User: What surface does this 79-residue minibinder cover on its target, a bacterial ATP-binding protein?

Target sequence: MTWRCSGRSNARCHRDGSAVASRLIIVCGLPGSGKTTRAKELETRHGAVRLSPDEWMDALGIDLWDEARRAGVEALQWQLARQLLARGLTVIIEWGTWGRSERDRLRTQARALGANVELHYLSATVDELLERVQRRGMESPPITREALLGWMQIFQAPTPDEVALFDAPTPV

Starting binder: MAELNLETDDKEEGRAYLRESLARVMDGGGDAESLRYFLRVLRAYVQRFVSDEDDFRELFRELQEALREYIERRARERR

This is the structural model for those sequences.
Amino acid sequence: MTWRCSGRSNARCHRDGSAVASRLIIVCGLPGSGKTTRAKELETRHGAVRLSPDEWMDALGIDLWDEARRAGVEALQWQLARQLLARGLTVIIEWGTWGRSERDRLRTQARALGANVELHYLSATVDELLERVQRRGMESPPITREALLGWMQIFQAPTPDEVALFDAPTPV
Amino acid sequence: MAELNLETDDKEEGRAYLRESLARVMDGGGDAESLRYFLRVLRAYVQRFVSDEDDFRELFRELQEALREYIERRARERR
Repeated sequence: MTWRCSGRSNARCHRDGSAVASRLIIVCGLPGSGKTTRAKELETRHGAVRLSPDEWMDALGIDLWDEARRAGVEALQWQLARQLLARGLTVIIEWGTWGRSERDRLRTQARALGANVELHYLSATVDELLERVQRRGMESPPITREALLGWMQIFQAPTPDEVALFDAPTPV
Repeated sequence: MAELNLETDDKEEGRAYLRESLARVMDGGGDAESLRYFLRVLRAYVQRFVSDEDDFRELFRELQEALREYIERRARERR
């Protein structure tokens, strides 16, 4: 699907009015898909607030596989995100957002705050994912092909119908 | 530096540092410097005062409440 970019530059002309919508950017994909690289690029491009659960968990000394504490970090990040969106800011979340229902909930809640919502889905083959996670060497124990294949079966990749529910990315 | 004493033995002082650093994030619009500082304060607090799951649950609840209180205070200040 190709995004329809308007040629209009007036998005910034609305910055000081309440008509300028804040923006939630969801970066979605499996480990090794490039979510952090894309999120950092978007952070710079938009002057956005990037909320990375991995960075927060690392700073807190929490095992990245501790699902209960990760959920707590994400809940806090979401509460922060909602407040920043209400103030007209752009927020990037790079949670995995593997499930369709989670993405639906985030989209619906952001829109209730008046925000536009973008989805940046990063897909890759299992070979590409494996190569990237092994090159990073960040996981202990190392991520195996079998783990990635299992995660790919759990991951609910966005369909074109779902992508159509999101707003087009803003050209910068 | 007067870096705040992030290694304080006083839990209530540590909580005050958390609230202040979180408010700084909100005041600065979530800039990277404020976020890094908040995470430093949070790490120091966890290292000193958080030892089990109940402590983590309490900490996260308090941080969510601090955000709510900040928003309410700022709304009152604008009126």

Model: Its three helices cover a mostly helical patch, where the target's hydrophobic Trp56, Leu60, Leu76 and Leu80 lie among polar residues such as Asp58, Arg69, Gln83 and Arg87. All structures and binding outcomes here are computed predictions, with no assay behind them.

User: Taking the starting binder as the running best, is Leu35→Phe an improvement?

Model: No, it is predicted to be a step backward. Leu35, in binder helix 2, only brushes the target's Val49, Arg50, Trp56 and Leu80. The larger ring may fit poorly, but the variant has no reliable placement on the target to confirm that.

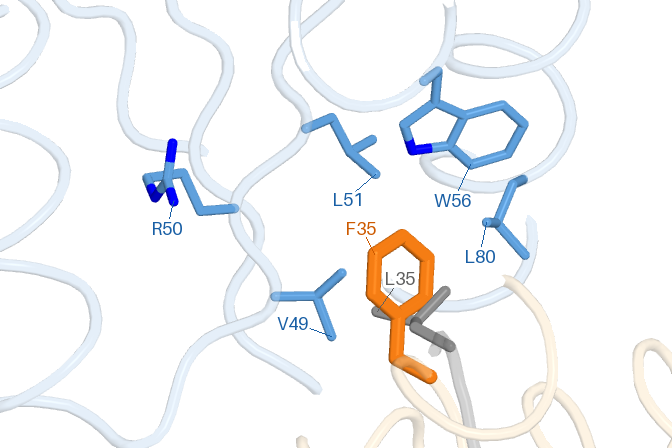
Leu35→Phe, with the old side chain gray, the new one orange, and target Val49, Arg50, Leu51, Trp56 and Leu80 blue. These views use one predicted model apiece and draw its polar contacts as dashes; the text goes by what most predictions agree on, which may be fewer bonds.

User: Does Leu63→Asn with Gln64→Asn bind more poorly or more strongly?

Model: Predicted binding is comparable, so neither edit is kept. In binder helix 3, Asn63 only grazes the target's Leu76, against which leucine sits snugly. Asn64 still meets target Gln79 but loses a backbone hydrogen bond. Binder Phe38 picks up target Leu76, perhaps compensating, although other contacts slip.

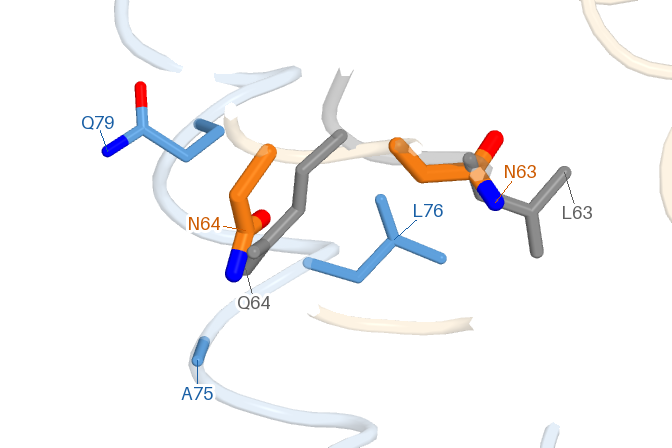
Leu63→Asn and Gln64→Asn beside target Ala75, Leu76 and Gln79.

User: Does Glu53→Lys improve binding?

Model: No, predicted binding declines. Glu53, in binder helix 3, forms a salt bridge with the target's Arg69. Lysine would turn that attraction into repulsion, a likely reason the variant finds no convincing fit.

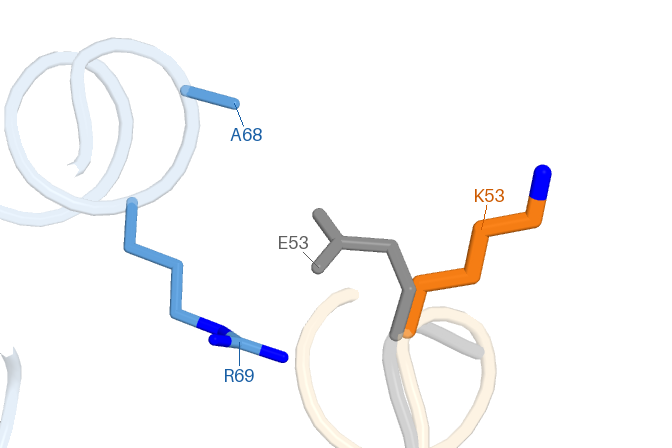
Glu53→Lys, laid onto the earlier pose, near target Ala68 and Arg69.

User: Does Glu53→Met with Phe60→Leu favor or disfavor binding?

Model: It disfavors binding in the prediction, and the pose is uncertain. Methionine cannot form the salt bridge to target Arg69, while leucine offers less surface than the helix 3 ring that lies across target Gly72, Val73 and Leu76. Either loss could be responsible.

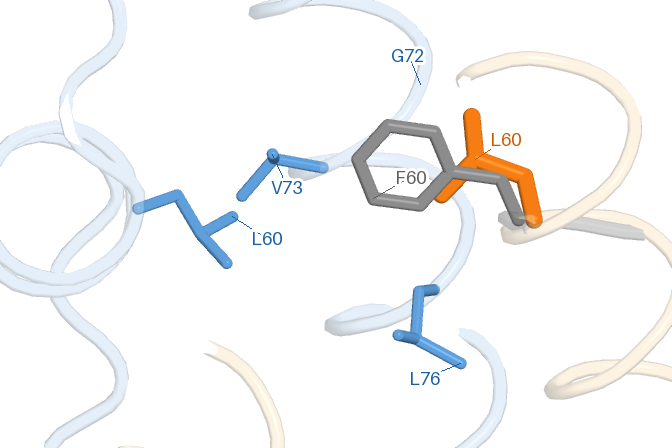
Phe60→Leu among target Leu60, Gly72, Val73 and Leu76.

User: How do Leu42→Lys and Phe56→Leu together alter the interaction?

Model: The modelled interaction is diminished. Leu42, in binder helix 2, rests on the target's Leu60, and Phe56, in helix 3, on its Ile62 and Arg69. A charge beside Leu60 could be costly, but the new contacts are unresolved and the pair does not separate the edits.

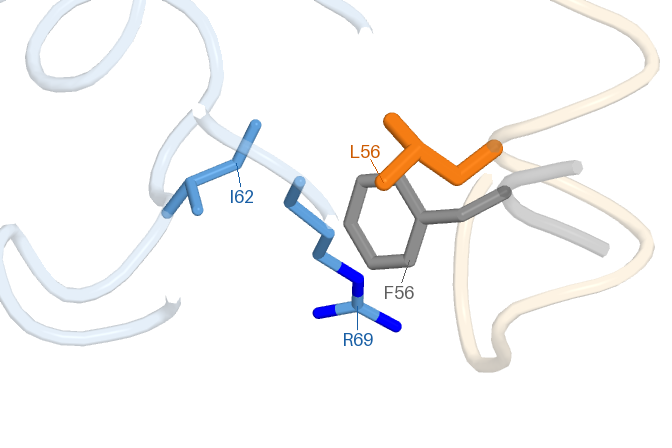
Phe56→Leu beside target Ile62 and Arg69.

User: Does Leu39→Ile with Leu42→Tyr undermine the running best or build on it?

Model: It is predicted to undermine it. These helix 2 leucines cover the target's Trp56, Ala59 and Leu60. Isoleucine branches nearer the backbone and tyrosine is bulkier, so shape may be the problem, though no dependable pose emerges.

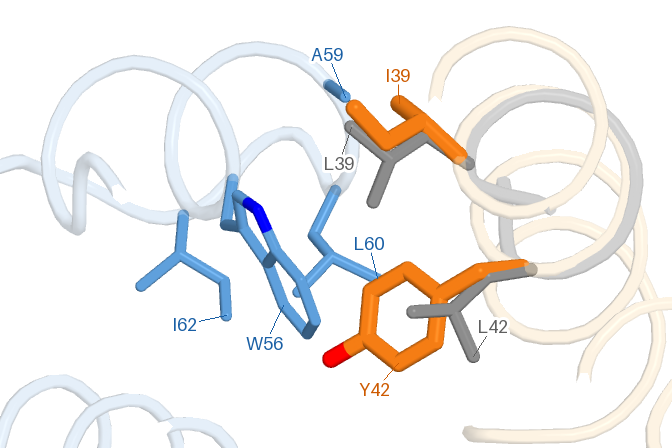
Leu39→Ile and Leu42→Tyr, laid onto the earlier pose, with target Trp56, Ala59, Leu60 and Ile62.

User: Is Leu63→Lys an improvement?

Model: No, it is a computed step backward, with no clear docking position. Binder Leu63 sits against target Leu76. Since asparagine is tolerated here in the earlier pair, lysine's charge or length is a likelier cause than simply losing leucine.

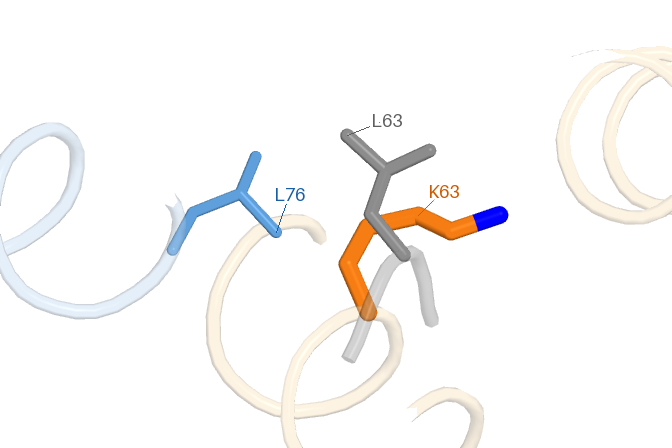
Leu63→Lys beside target Leu76.

User: Does Asp27→Glu with Glu53→Lys bind more strongly or more poorly?

Model: More poorly, by prediction. Asp27, in binder helix 1, only skims the target's Arg87, and lengthening it does not rescue the charge reversal facing target Arg69. The new contacts are uncertain, but Glu53→Lys is already unfavorable alone.

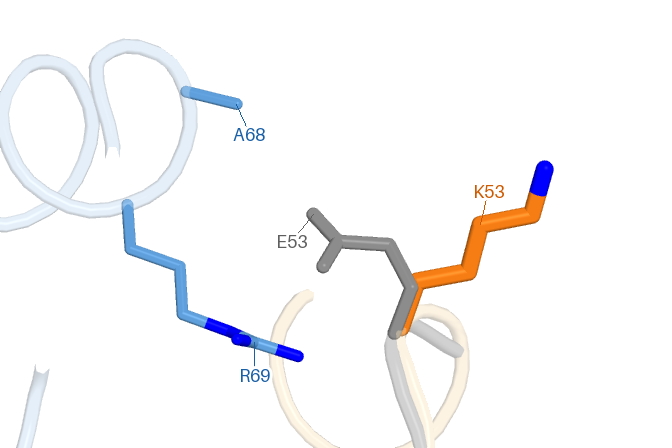
Glu53→Lys, superimposed on the earlier pose, with target Ala68 and Arg69.

User: Does Arg43→Tyr with Glu53→Asp improve binding?

Model: No, computed binding declines, and the binder cannot be placed reliably. Arg43, in binder helix 2, leans on target Ala59 and hydrogen-bonds to its backbone, which a rigid tyrosine may not reproduce. Asp53 keeps the negative charge but may fall short of target Arg69.

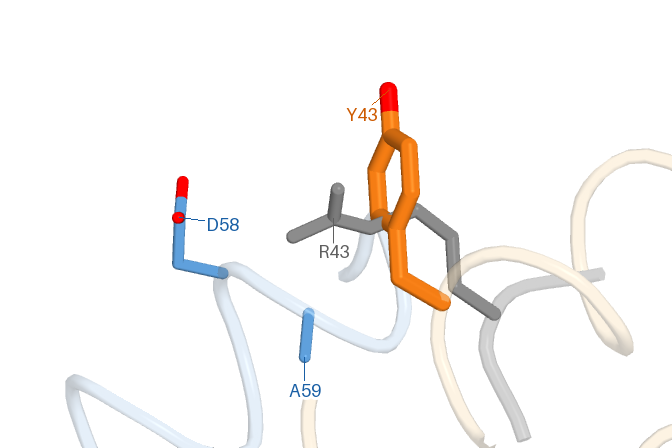
Arg43→Tyr beside target Asp58 and Ala59.

User: Does Leu35→Gln with Ile71→Leu favor or disfavor binding?

Model: It favors predicted binding, and both edits enter the running best. Binder Gln35 replaces leucine's glancing contacts with a hydrogen bond to target Trp56, while Leu71, in helix 3, meets target Gln83 as isoleucine does. Binder Phe38 and Leu39 also reach target Leu76 and Leu60, respectively, though binder Arg43 loses its packing against Ala59. The hydrogen bond plausibly helps, but neither edit is tested alone.

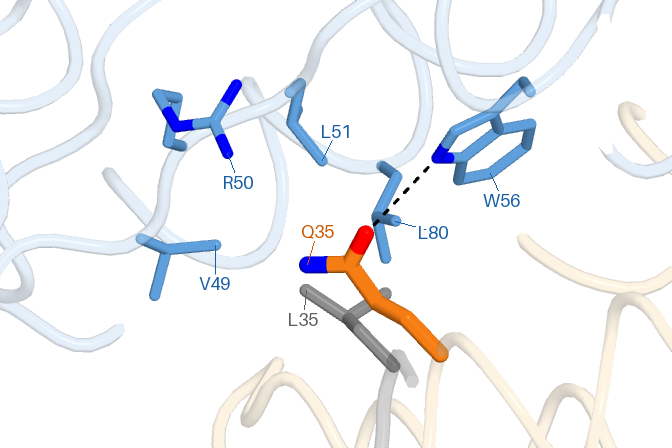
Leu35→Gln among target Val49, Arg50, Leu51, Trp56 and Leu80.

User: How do Leu42→Asp and Leu67→Gln alter the interaction?

Model: The predicted interaction is greatly diminished, leaving no trustworthy pose. Binder Leu42 covers target Leu60, and Leu67, in helix 3, nestles against target Gln79, Leu80 and Gln83. Both edits put water-loving groups against target leucines, where burying them is probably costly.

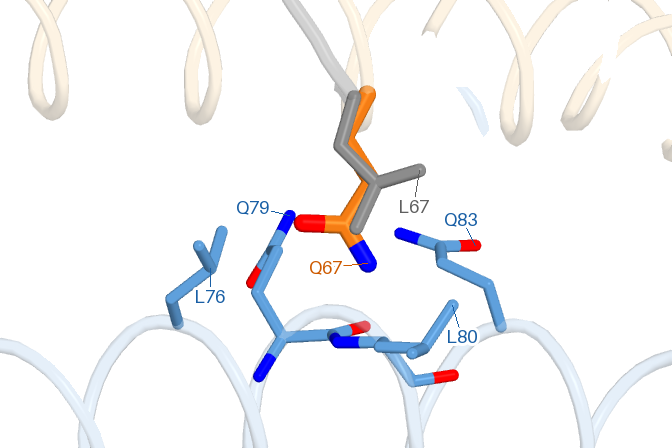
Leu67→Gln, laid onto the earlier pose, with target Leu76, Gln79, Leu80 and Gln83.

User: Does Phe56→Leu with Arg57→Glu undermine the running best or build on it?

Model: It builds on it, with a large predicted gain, and both edits carry forward. Binder Leu56 keeps the contacts with target Ile62 and Arg69. Next to it, Arg57 hardly reaches target Ala68, whereas Glu57 lies against Arg69 and forms a salt bridge. Binder Arg43 also gains a bridge to target Asp58 and returns to Ala59, although the recently gained contacts of binder Gln35, Phe38 and Leu39 disappear. Better charge matching is a likely explanation, but the credit belongs to the pair.

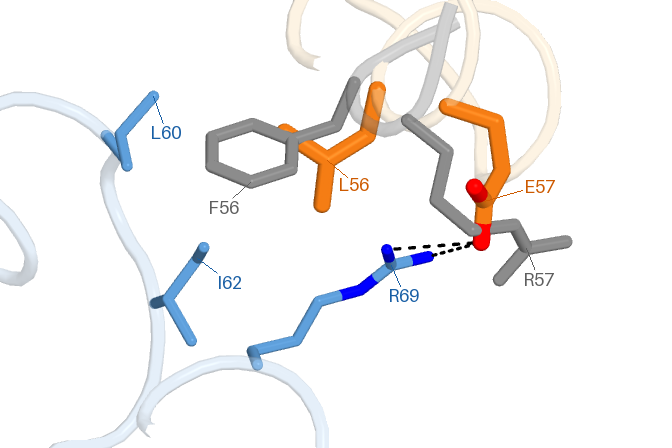
Phe56→Leu and Arg57→Glu, with the old binder laid onto the new pose, near target Leu60, Ile62 and Arg69.

User: Is Arg43→Gln an improvement?

Model: No, it is predicted to be a large step backward. Binder Gln43 still rests on the target's Ala59, but a neutral amide cannot keep the salt bridge to its Asp58. As this edit comes alone, it suggests that the charge pair matters considerably.

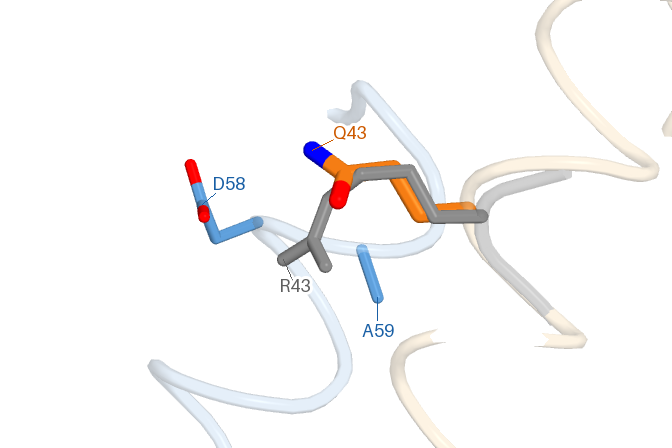
Arg43→Gln beside target Asp58 and Ala59.

User: Does Met26→Leu with Glu57→Arg bind more poorly or more strongly?

Model: It is expected to bind more poorly. In binder helix 1, Leu26 keeps methionine's contacts with target Leu80, Leu84 and Arg87 but loses Gln83. Restoring binder Arg57 replaces the salt bridge to target Arg69 with a nearby like charge. Either could hurt, despite a new contact between binder Leu22 and target Leu80.

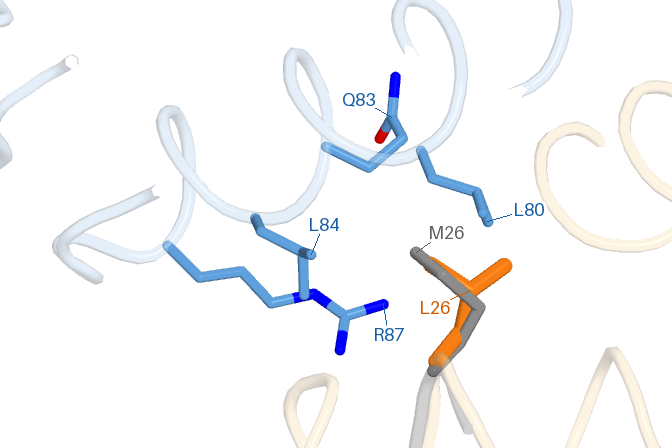
Met26→Leu among target Leu80, Gln83, Leu84 and Arg87.

User: Does Gly30→Val with Arg74→Trp improve binding?

Model: No, predicted binding declines sharply. Gly30, in a binder loop, just grazes target Val49 and Leu84, while valine settles against target Ala48 and Leu89. In helix 3, Trp74 removes a like charge near target Arg87 and lies against it and Ala86. These added contacts do not explain the decline. Possibly the loop needs glycine's flexibility.

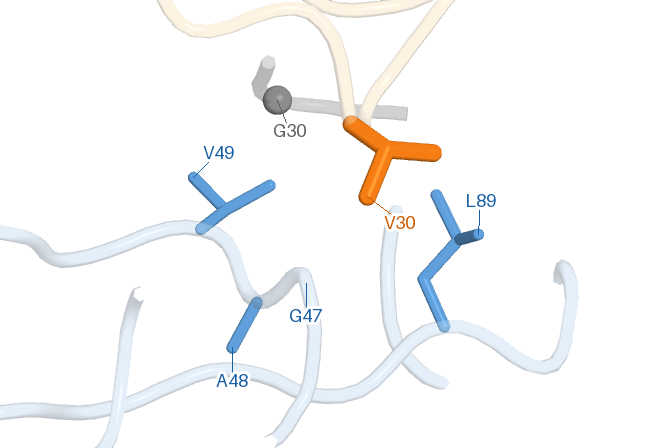
Gly30→Val, with the old binder laid onto the new pose, near target Gly47, Ala48, Val49 and Leu89.

User: Does Tyr70→Met favor or disfavor binding?

Model: It favors modelled binding and joins the running best. This helix 3 position stays marginal, with tyrosine brushing target Arg87 and methionine brushing target Gln83. The gains lie elsewhere, as binder Met26, Leu59 and Leu67 add packing against target Arg87, Leu60 and Leu76, respectively. The slimmer, flexible side chain may let the helices seat more closely.

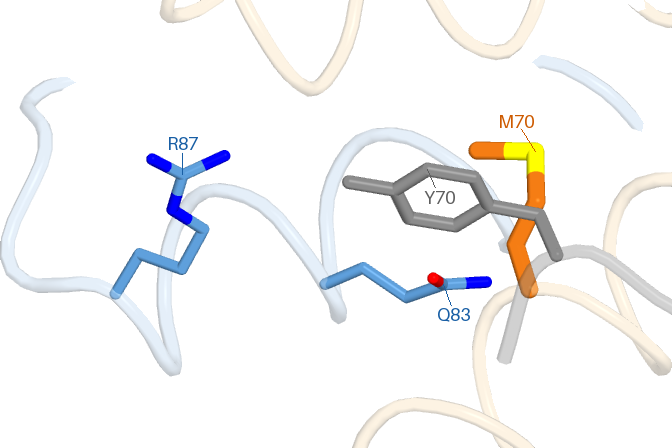
Tyr70→Met near target Gln83 and Arg87.

User: How do Met26→Glu and Val50→Ala alter the interaction?

Model: The computed interaction is greatly diminished. Binder Glu26 gains a salt bridge to target Arg87 but gives up methionine's packing against it and Leu84. The binder shifts, and its Arg43 loses target Asp58 and Ala59. Loop position 50 has no consistent target contact with either side chain, so Glu26 is the likelier cause, though an effect of Ala50 on the fold remains possible.

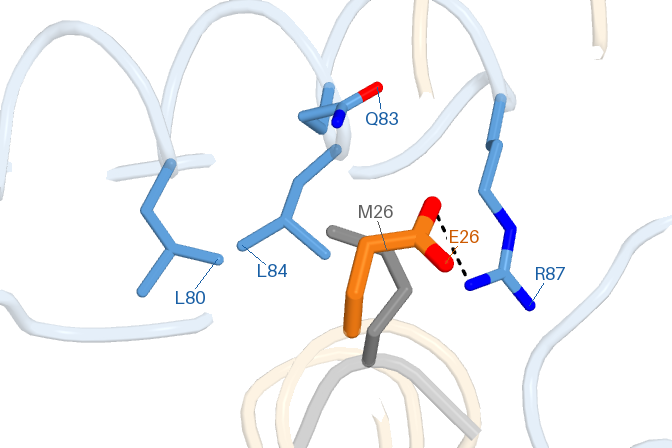
Met26→Glu among target Leu80, Gln83, Leu84 and Arg87.

User: Which design is best overall?

Model: It carries Leu35→Gln, Phe56→Leu, Arg57→Glu, Tyr70→Met and Ile71→Leu. It is predicted to bind far better than the start, with a confidently modelled interface.

Final binder: MAELNLETDDKEEGRAYLRESLARVMDGGGDAESQRYFLRVLRAYVQRFVSDEDDLEELFRELQEALREMLERRARERR

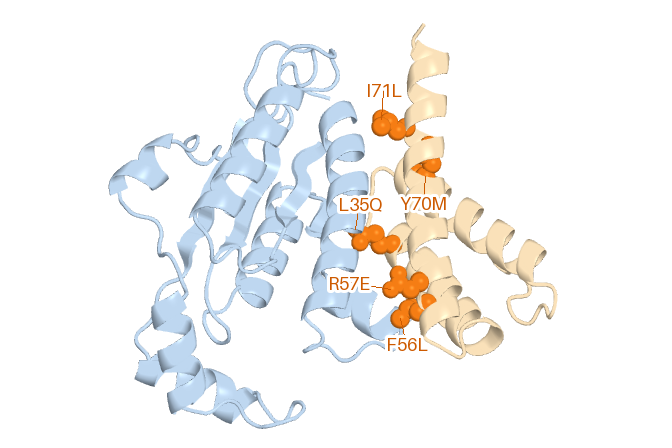
The final complex, with the target pale blue, the binder pale orange, and side chains that differ from the start as orange spheres.

User: What does this target want from a binder?

Model: The predictions favor a hydrophobic center flanked by matched charges. Binder Phe38, Leu39 and Leu42 cover the target's Trp56, Ala59 and Leu60, while binder Phe60, Leu63 and Leu67 gather around its Leu76. Binder Met26 extends the cover to target Gln83, Leu84 and Arg87, and leucine serves at positions 56 and 71.

For charges, they favor glutamates at binder positions 53 and 57 facing target Arg69, and arginine at 43 facing target Asp58. Single edits support Glu53 and Arg43 most directly, along with methionine over tyrosine at 70. Binder Gln35, which hydrogen-bonds to the backbone of target Arg50 in the final model, is supported only as part of a pair.

They disfavor positive charge near target Arg69 and lysine at binder position 63. Paired edits also caution against charged or bulky residues at 42, glutamate at 26, glutamine at 67, and Val30 together with Trp74. A new contact can come with weaker predicted binding, so each edit is best judged by how the whole interface responds.